Mutating a minibinder against NADH-quinone oxidoreductase subunit C

A phenylalanine on one of the target's helices was the landmark of this site, offering its ring to both helix 1 and helix 4 of a 93-residue minibinder. The target was NADH-quinone oxidoreductase subunit C from Herpetosiphon aurantiacus.

Target sequence: MIDRATLEQRVSAQFPTVRIGDESGDLCLTVERQQLPALAGWLRDEPDLAFTFLNQLCGVDYLGRDPRFEVVVHLTSFQNKMRVTLHIEVPEADPTIPTLARLFPTANFQERETYDMFGIIFTGHPGLERILMPEDWLGHPQRKDHPLGYEEVAFTHNEDWIYANKPFAKE

Starting binder: SRRAAKYLLFLYYWLLLNFYVDYAVFGEDDEESEKKVLKKYKKRLKKIEKYAKKQGLEKLSKKYKKIIDEMRKTKDVNKAQLKLLKLFEKSLQ

In silico complex, binder last:
């Protein structure tokens, strides 16, 4: 089992441009979008790392910031009893990020959800199309500037479900 | 809407799967901790099934539950995650 300090040292050595942080006790890695597949593949495939489970992939809209969007990815290593969070900044003017669907098959759907909600395009995705909104629906409803007046905070329904489990955590 | 109800049902089972993953990764490995986790799991499942009944989605809910039940036996969480996603996609047809 690898510890967090050793993982941090390995990440810094292999990916010098990745920023290392902490989010509520979880290791956070901020990575440039072009490096995302290499980092994610390395985390998955290194025998002593084995981050083989993608818990969640979701989008965040920081309206008024540049870069405006962020993609957040949660990975788990059962071997190491460890979780890491990847933060990938995505600019509004070019809202693209490489797909993780070839590395983590379950990313396929979550990237479609993120595209549907935010308009973030996952380059190389085999079937990027809208899932939740009807085909004739205008815009992307999780964007804060959506014409229909979405006022919800980033990580809307995904964060609410994880943090509070509102349907069955409070009742 | 029917589509939104199906999406929320899927998310409830997705969250139930993630609850199990948190236990499997970060939970204590003793008999008393397992009983406590099982109680919480059953409580969450009851709420999900109540929601499914309210929405007329009991058949779909049973299919999601079967996937989770199989996952708890096999420990193949990645396969279960993929099956939940495929079932949700089919449910929108």
């Amino acid at each position: 089992m690898i510890d967090r300090a050793t993982l941090e040292q390995r990440v810094s050595a292999q990916f010098p441009t990745v920023r290392i942080g902490d989010e509520s006790g979880d290791l956070c890695l901020t990575v440039e979008r072009q490096q995302l597949p290499a980092l994610a593949g390395w985390l998955r495939d290194e025998p002593d790392l084995a981050f083989t489970f993608l818990n969640q992939l979701c989008g965040v809209d920081y309206l008024g910031r540049d870069p405006r969007f962020e993609v957040v990815v949660h990975l788990t290593s059962f071997q190491n009893k460890m979780r890491v969070t990847l933060h990938i900044e995505v600019p509004e003017a070019d809202p693209t990020i490489p797909t993780l669907a070839r590395l983590f098959p379950t990313a396929n759907f979550q990237e479609r959800e993120t595209y549907d909600m935010f308009g973030i395009i996952f380059t190389g995705h085999p079937g990027l199309e809208r899932i939740l909104m009807p085909e004739d629906w205008l815009g992307h409803p999780q964007r804060k500037d959506h014409p229909l007046g979405y006022e919800e905070v980033a990580f809307t329904h995904n964060e609410d479900w994880i943090y509070a489990n509102k349907p069955f955590a409070k009742e | 809407s029917r589509r939104a109800a199906k999406y929320l049902l899927f998310l409830y089972y997705w969250l139930l799967l993630n609850f199990y993953v948190d236990y499997a990764v970060f939970g204590e490995d003793d008999e008393e901790s397992e009983k406590k986790v099982l109680k919480k799991y059953k409580k969450r499942l009851k709420k999900i099934e109540k929601y499914a009944k309210k929405q007329g989605l009991e058949k779909l809910s049973k299919k999601y539950k079967k996937i989770i039940d199989e996952m708890r036996k096999t420990k193949d969480v990645n396969k279960a995650q993929l099956k939940l996603l495929k079932l949700f996609e089919k449910s929108l047809q």

That residue, Phe109, shared the target surface with aromatic Phe53, Phe78 and Trp161, charged Arg83 and Glu113, and a loop bearing Ile131 and Leu132. All structures and binding changes described here were computed, and none was checked by experiment. Each variant was built on, and compared with, the best design so far, called the incumbent.

Variant 1. Y12F and L15Q changed helix 1 where binder Tyr12 and Leu15 both rested on target Trp161. Predicted binding was essentially unchanged, and the starting design remained the incumbent. In a shifted pose, Phe12 still met Trp161 while Gln15 lay against target Lys166, suggesting that the tyrosine hydroxyl was dispensable.

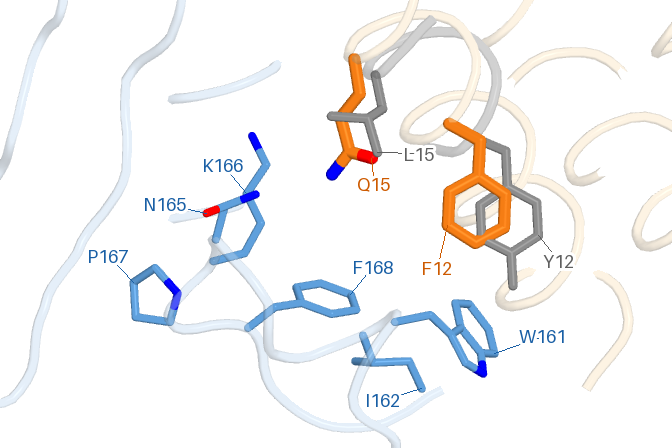
Y12F and L15Q near target Trp161 and Lys166, with old side chains gray, new ones orange and target residues blue. In every panel, a dashed line is a polar contact in that particular model; the text counts only contacts that most of the models share.

Variant 2. In helix 1, Y7F removed the hydroxyl from a tyrosine that hydrogen-bonded to target Glu113 and touched Leu132, while V21L enlarged a valine lying on target Phe53 and Phe78. Computed binding went up, and both mutations were kept. The binder resettled with Phe7 against target Phe109, Glu113, Ile131 and Leu132, and Leu21 against Phe53. Broader nonpolar packing may have outweighed the lost hydrogen bond, though neither mutation was tested alone.

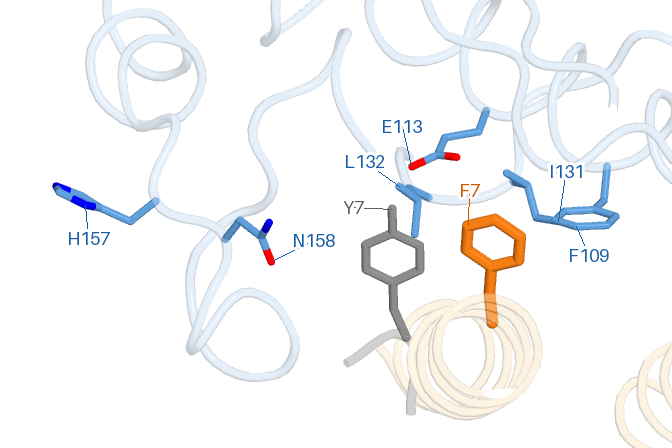
Y7F among target Phe109, Glu113, Ile131 and Leu132.

Variant 3. L11R, D22Y and F26Q all fell in helix 1. Binder Leu11 had grazed target Phe109 and Glu113, Asp22 had formed a salt bridge with target Arg83, and Phe26 had covered the target's strand residues Thr76, Lys81, Met82 and Arg83. The set was predicted to be severely damaging and was dropped. No reliable pose emerged, so blaming the loss of the charge pair or the aromatic cover remained conjecture.

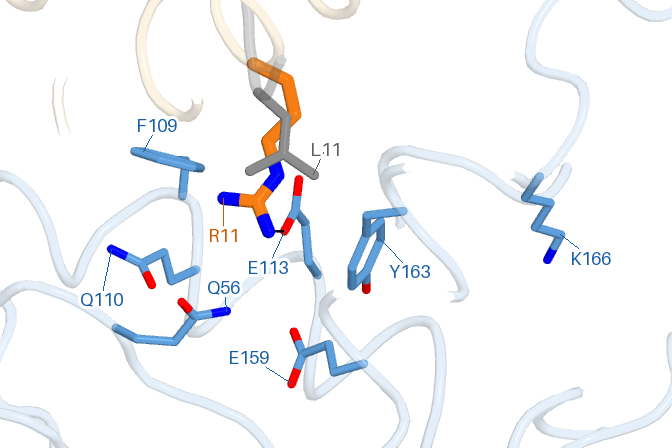
L11R with target Gln56, Phe109, Gln110 and Glu113.

Variant 4. F10Y and W14H in helix 1 accompanied L85V in helix 4. Binder Phe10 had touched target Phe109, and Leu85 target Pro105; Trp14 had lain on target Phe53, Thr106 and Phe109 and hydrogen-bonded to the Asn55 backbone. Predicted binding improved, making this the incumbent. As the pose moved, His14 kept the backbone bond and added one to target Gln110, Val85 met Pro105, Thr106 and Phe109, and Tyr10 only brushed Thr106. Smaller side chains at 14 and 85 may have seated the helices better, but the credit belonged to the group.

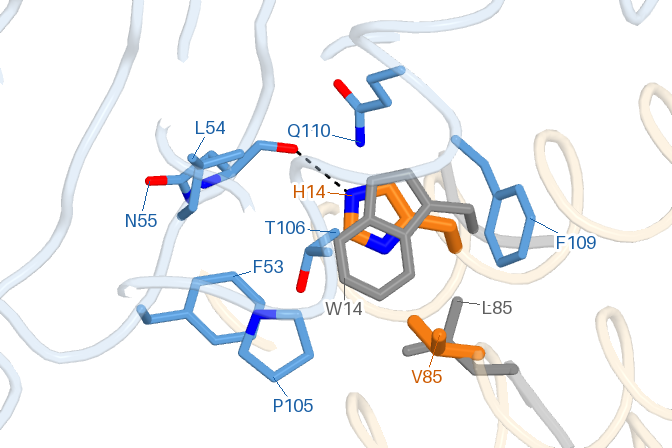
W14H and L85V beside target Asn55, Pro105, Thr106, Phe109 and Gln110.

Variant 5. R3F and F26M altered opposite ends of helix 1. Binder Arg3 had hydrogen-bonded to the backbone of target Ile131 and Met133, and Phe26 had covered the strands around target Met82. Computed binding went down steeply, and the incumbent stood. The binder could not be placed with confidence. Phenylalanine cannot donate arginine's hydrogen bonds and methionine lacks a flat ring, so either mutation could have been responsible.

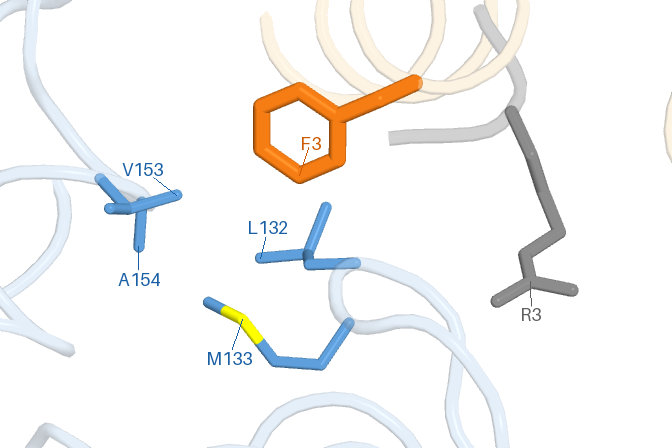
R3F near target Leu132, Met133, Val153 and Ala154, with the old binder laid onto the new pose.

Variant 6. Y12L and L15F replaced helix 1 residues Tyr12, then on target Trp161 and Ile162, and Leu15, on target Lys166. The pair was predicted to weaken binding greatly and was discarded. Leu12 still touched Trp161, and Phe15 met Ile162 and Lys166, so local contacts hardly explained the drop. Given variant 1, position 12 may have needed a ring, or position 15 may have had little room for one.

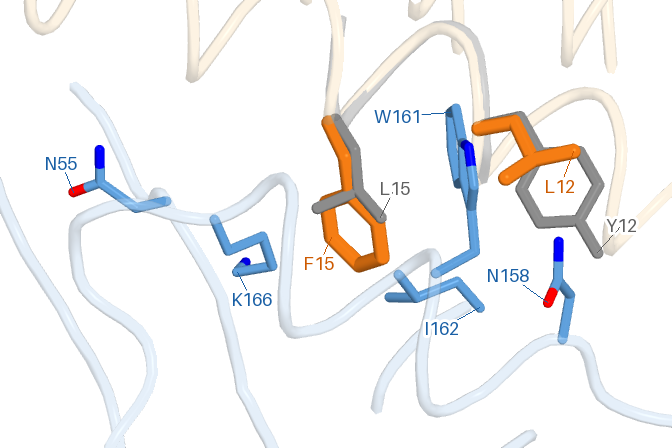
Y12L and L15F alongside target Trp161, Ile162 and Lys166.

Variant 7. R3W replaced the binder arginine that held the target's loop backbone, and L82V shortened a helix 4 leucine on target Pro105. Predicted binding was sharply reduced, and neither was retained. Val82 still reached Pro105, but Trp3 found no stable partner, and in the altered pose binder Phe7 left target Phe109 and Ile131. Together with variant 5, this suggested that Arg3 tethered its end of the helix.

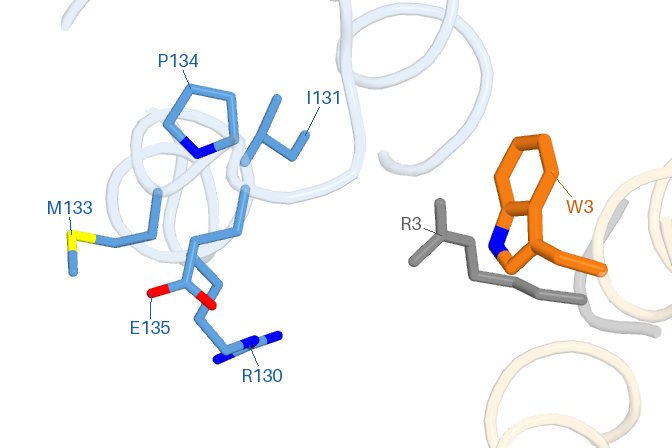
R3W by target Arg130, Ile131, Met133 and Glu135.

Variant 8. L11K placed a charge in helix 1 where leucine had only skimmed target Glu113 and Ile162, and V77F enlarged a helix 4 valine on target Phe53 and Phe78. The mutations were predicted to strengthen binding and were carried forward. Lys11 formed a salt bridge with Glu113 and Phe77 lay against both target rings, although binder His14 lost its backbone bond. Charge pairing, aromatic packing or both probably supplied the gain.

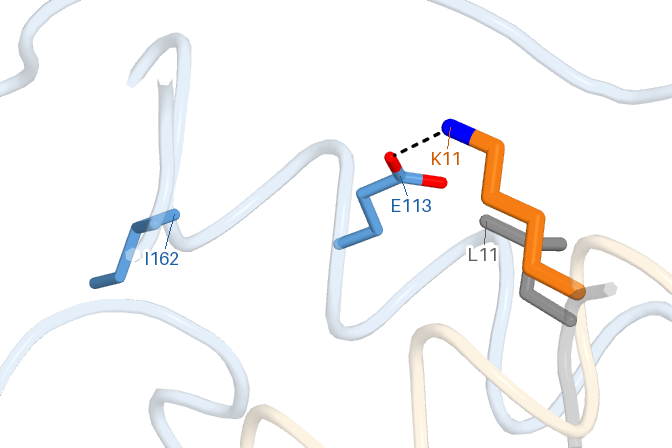
L11K with target Glu113 and Ile162.

Variant 9. Q81V and E89L made helix 4 more hydrophobic. Binder Gln81 had touched target Phe53 and Thr106 and hydrogen-bonded to the Leu54 backbone, while Glu89 had leaned on target Phe109. The pair was predicted to be tolerated, without displacing the incumbent. Both new side chains kept the packing partners, and fresh contacts in a shifted pose may have offset the missing hydrogen bond.

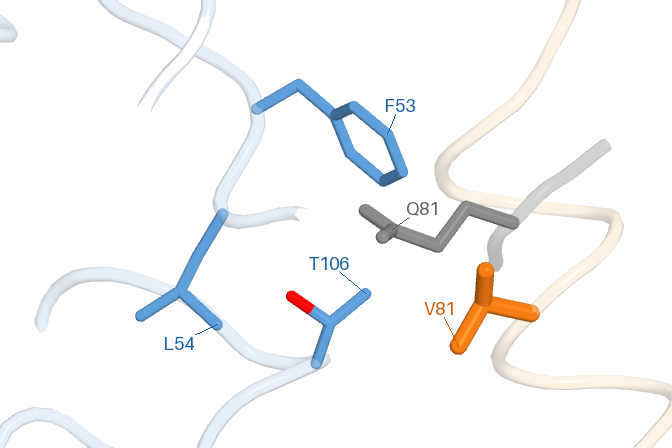
Q81V beside target Phe53, Leu54 and Thr106.

Variant 10. E32D shortened a helix 2 residue with no lasting target contact, and F88Y added a hydroxyl to the helix 4 ring on target Phe109 and Ile131. Computed binding fell a long way, so the incumbent stayed. Asp32 remained unengaged and Tyr88 kept the same neighbours, but the pose moved and binder Arg3 lost its hold on Ile131. A hydroxyl may have been costly in this nonpolar spot, though that was not isolated.

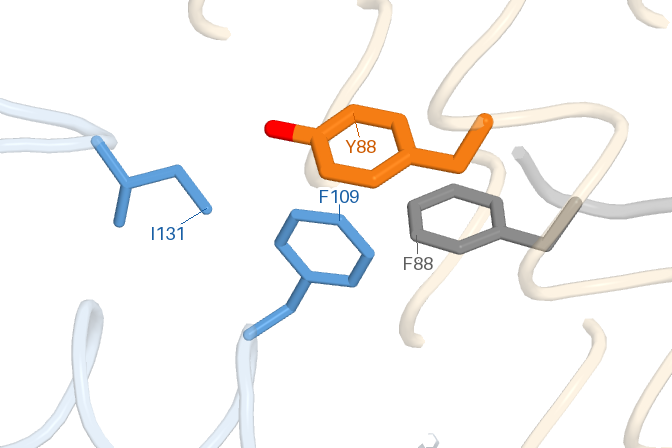
F88Y next to target Phe109 and Ile131.

Variant 11. V85F and F88V swapped side chains along helix 4, where Val85 had touched target Thr106 and Phe109, and Phe88 target Phe109 and Ile131. Predicted binding stayed about level, and the swap was not adopted. The binder shifted, with Phe85 additionally reaching target Gln110 and Val88 keeping only Phe109. Bulk gained at one position plausibly made up for bulk lost at the other.

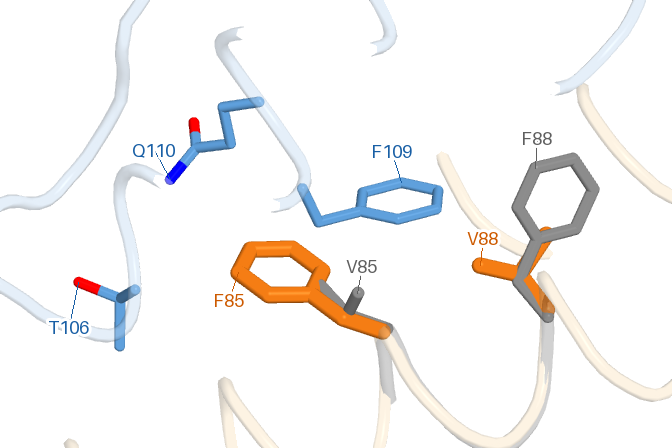
V85F and F88V near target Thr106, Phe109 and Gln110, with the old binder superimposed on the new pose.

Variant 12. K40E reversed a helix 2 charge at the fringe of target Glu171. With it came Q81S, shortening the glutamine bonded to target Leu54, and F88H, replacing the ring on target Phe109 and Ile131. The combination was predicted to impair binding and was set aside. In a changed pose, Glu40 had no steady partner, Ser81 kept only target Phe53, and His88 only Phe109. Thinner helix 4 packing was a likely cause, perhaps with repulsion from Glu171.

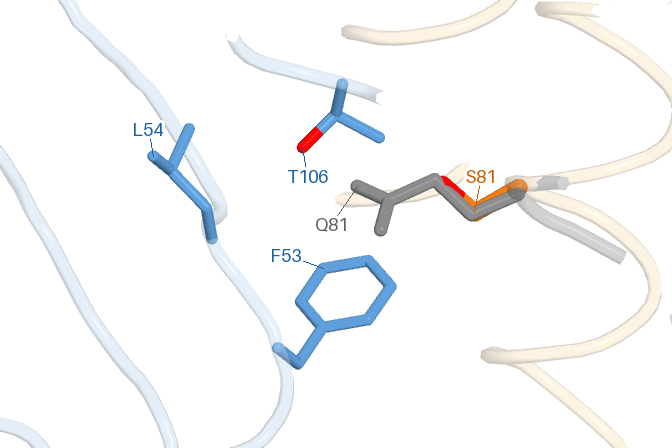
Q81S with target Phe53, Leu54 and Thr106.

Variant 13. Y51L changed a helix 2 tyrosine lacking any persistent target contact, and N78S shortened a helix 4 asparagine hydrogen-bonded to target Thr52. The pair was predicted to be advantageous and joined the incumbent. Leu51 stayed unengaged, binder Ser78 lightly brushed target Phe53 and Phe78, and binder Leu8 gained contact with target Trp161. These small changes did not clearly explain the result.

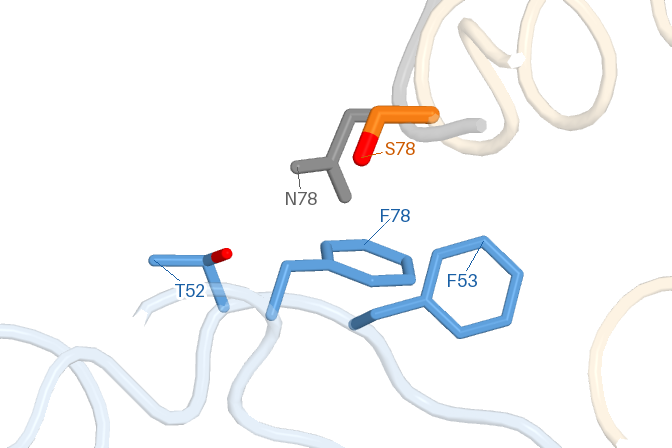
N78S near target Thr52, Phe53 and Phe78.

Variant 14. K11R, Q81L and E89I replaced the binder lysine paired with target Glu113, the glutamine bonded to target Leu54, and the glutamate on target Phe109. Computed binding went down, and the incumbent held. Arg11 preserved the salt bridge, and Leu81 and Ile89 preserved the packing, but the Leu54 bond vanished. Because variant 9 had tolerated that loss, side-chain shape and the accompanying change of pose seemed likelier causes.

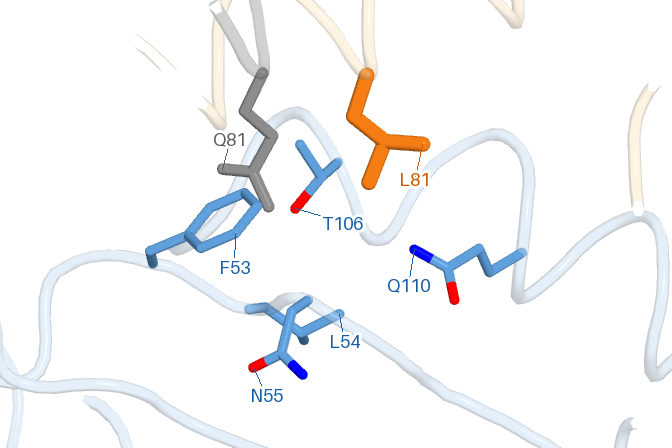
Q81L among target Phe53, Leu54, Asn55, Thr106 and Gln110.

Variant 15. L51Y restored tyrosine at an unengaged helix 2 position, Q81S trimmed the glutamine on target Phe53, Leu54 and Thr106, and F88G removed the ring on target Phe109 and Ile131. Predicted binding was reduced, and none was kept. The pose shifted and Tyr51 reached target Ile162 and Tyr163, but Ser81 touched only Phe53 and Gly88 scarcely met Phe109. As in variant 12, lost helix 4 packing probably counted against it.

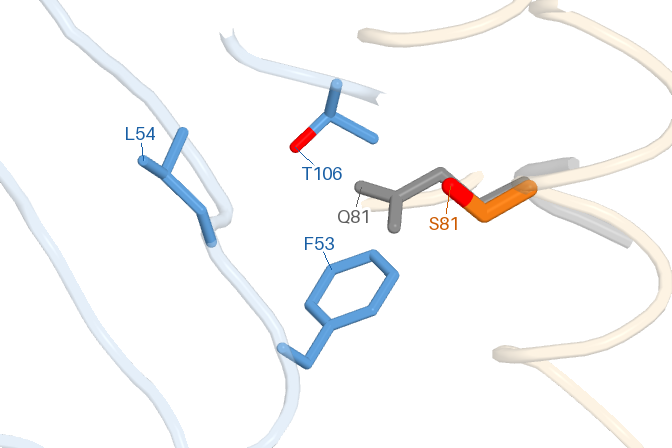
Q81S shown with target Phe53, Leu54 and Thr106.

The best design was variant 13, whose predicted binding was greatly improved over the start. It carried Y7F, F10Y, L11K, W14H, V21L, Y51L, V77F, N78S and L85V.

Final binder: SRRAAKFLLYKYYHLLLNFYLDYAVFGEDDEESEKKVLKKYKKRLKKIEKLAKKQGLEKLSKKYKKIIDEMRKTKDFSKAQLKLVKLFEKSLQ

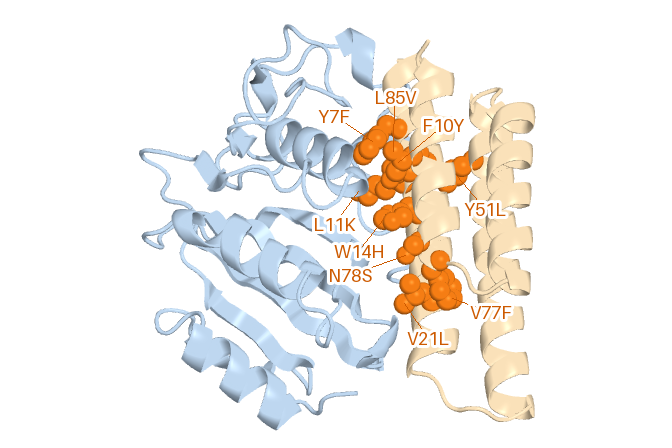
The final complex, with the target pale blue, the binder pale orange and side chains that differ from the start as orange spheres.

For this target, the predictions favored nonpolar packing held in register by polar anchors. Binder Phe7 and Phe88 covered target Phe109 and Ile131, with Val85 alongside, while binder Leu21 and Phe77 covered target Phe53 and Phe78. A ring at binder position 12 met target Trp161, and another at 26 lay across the strands. The favored anchors were binder Arg3 on the target's loop backbone, Lys11 opposite target Glu113, and Asp22 opposite target Arg83. Binder position 81 did best with glutamine or valine, reaching both target Phe53 and Thr106.

The predictions disfavored variants with an aromatic residue at binder position 3, leucine at 12 with phenylalanine at 15, serine or leucine at 81, or replacements of Asp22 and Phe26. They also disfavored those with tyrosine, histidine or glycine at 88, where valine was tolerated alongside a ring at 85. Since mutations always came in groups, each single-position preference remained an inference.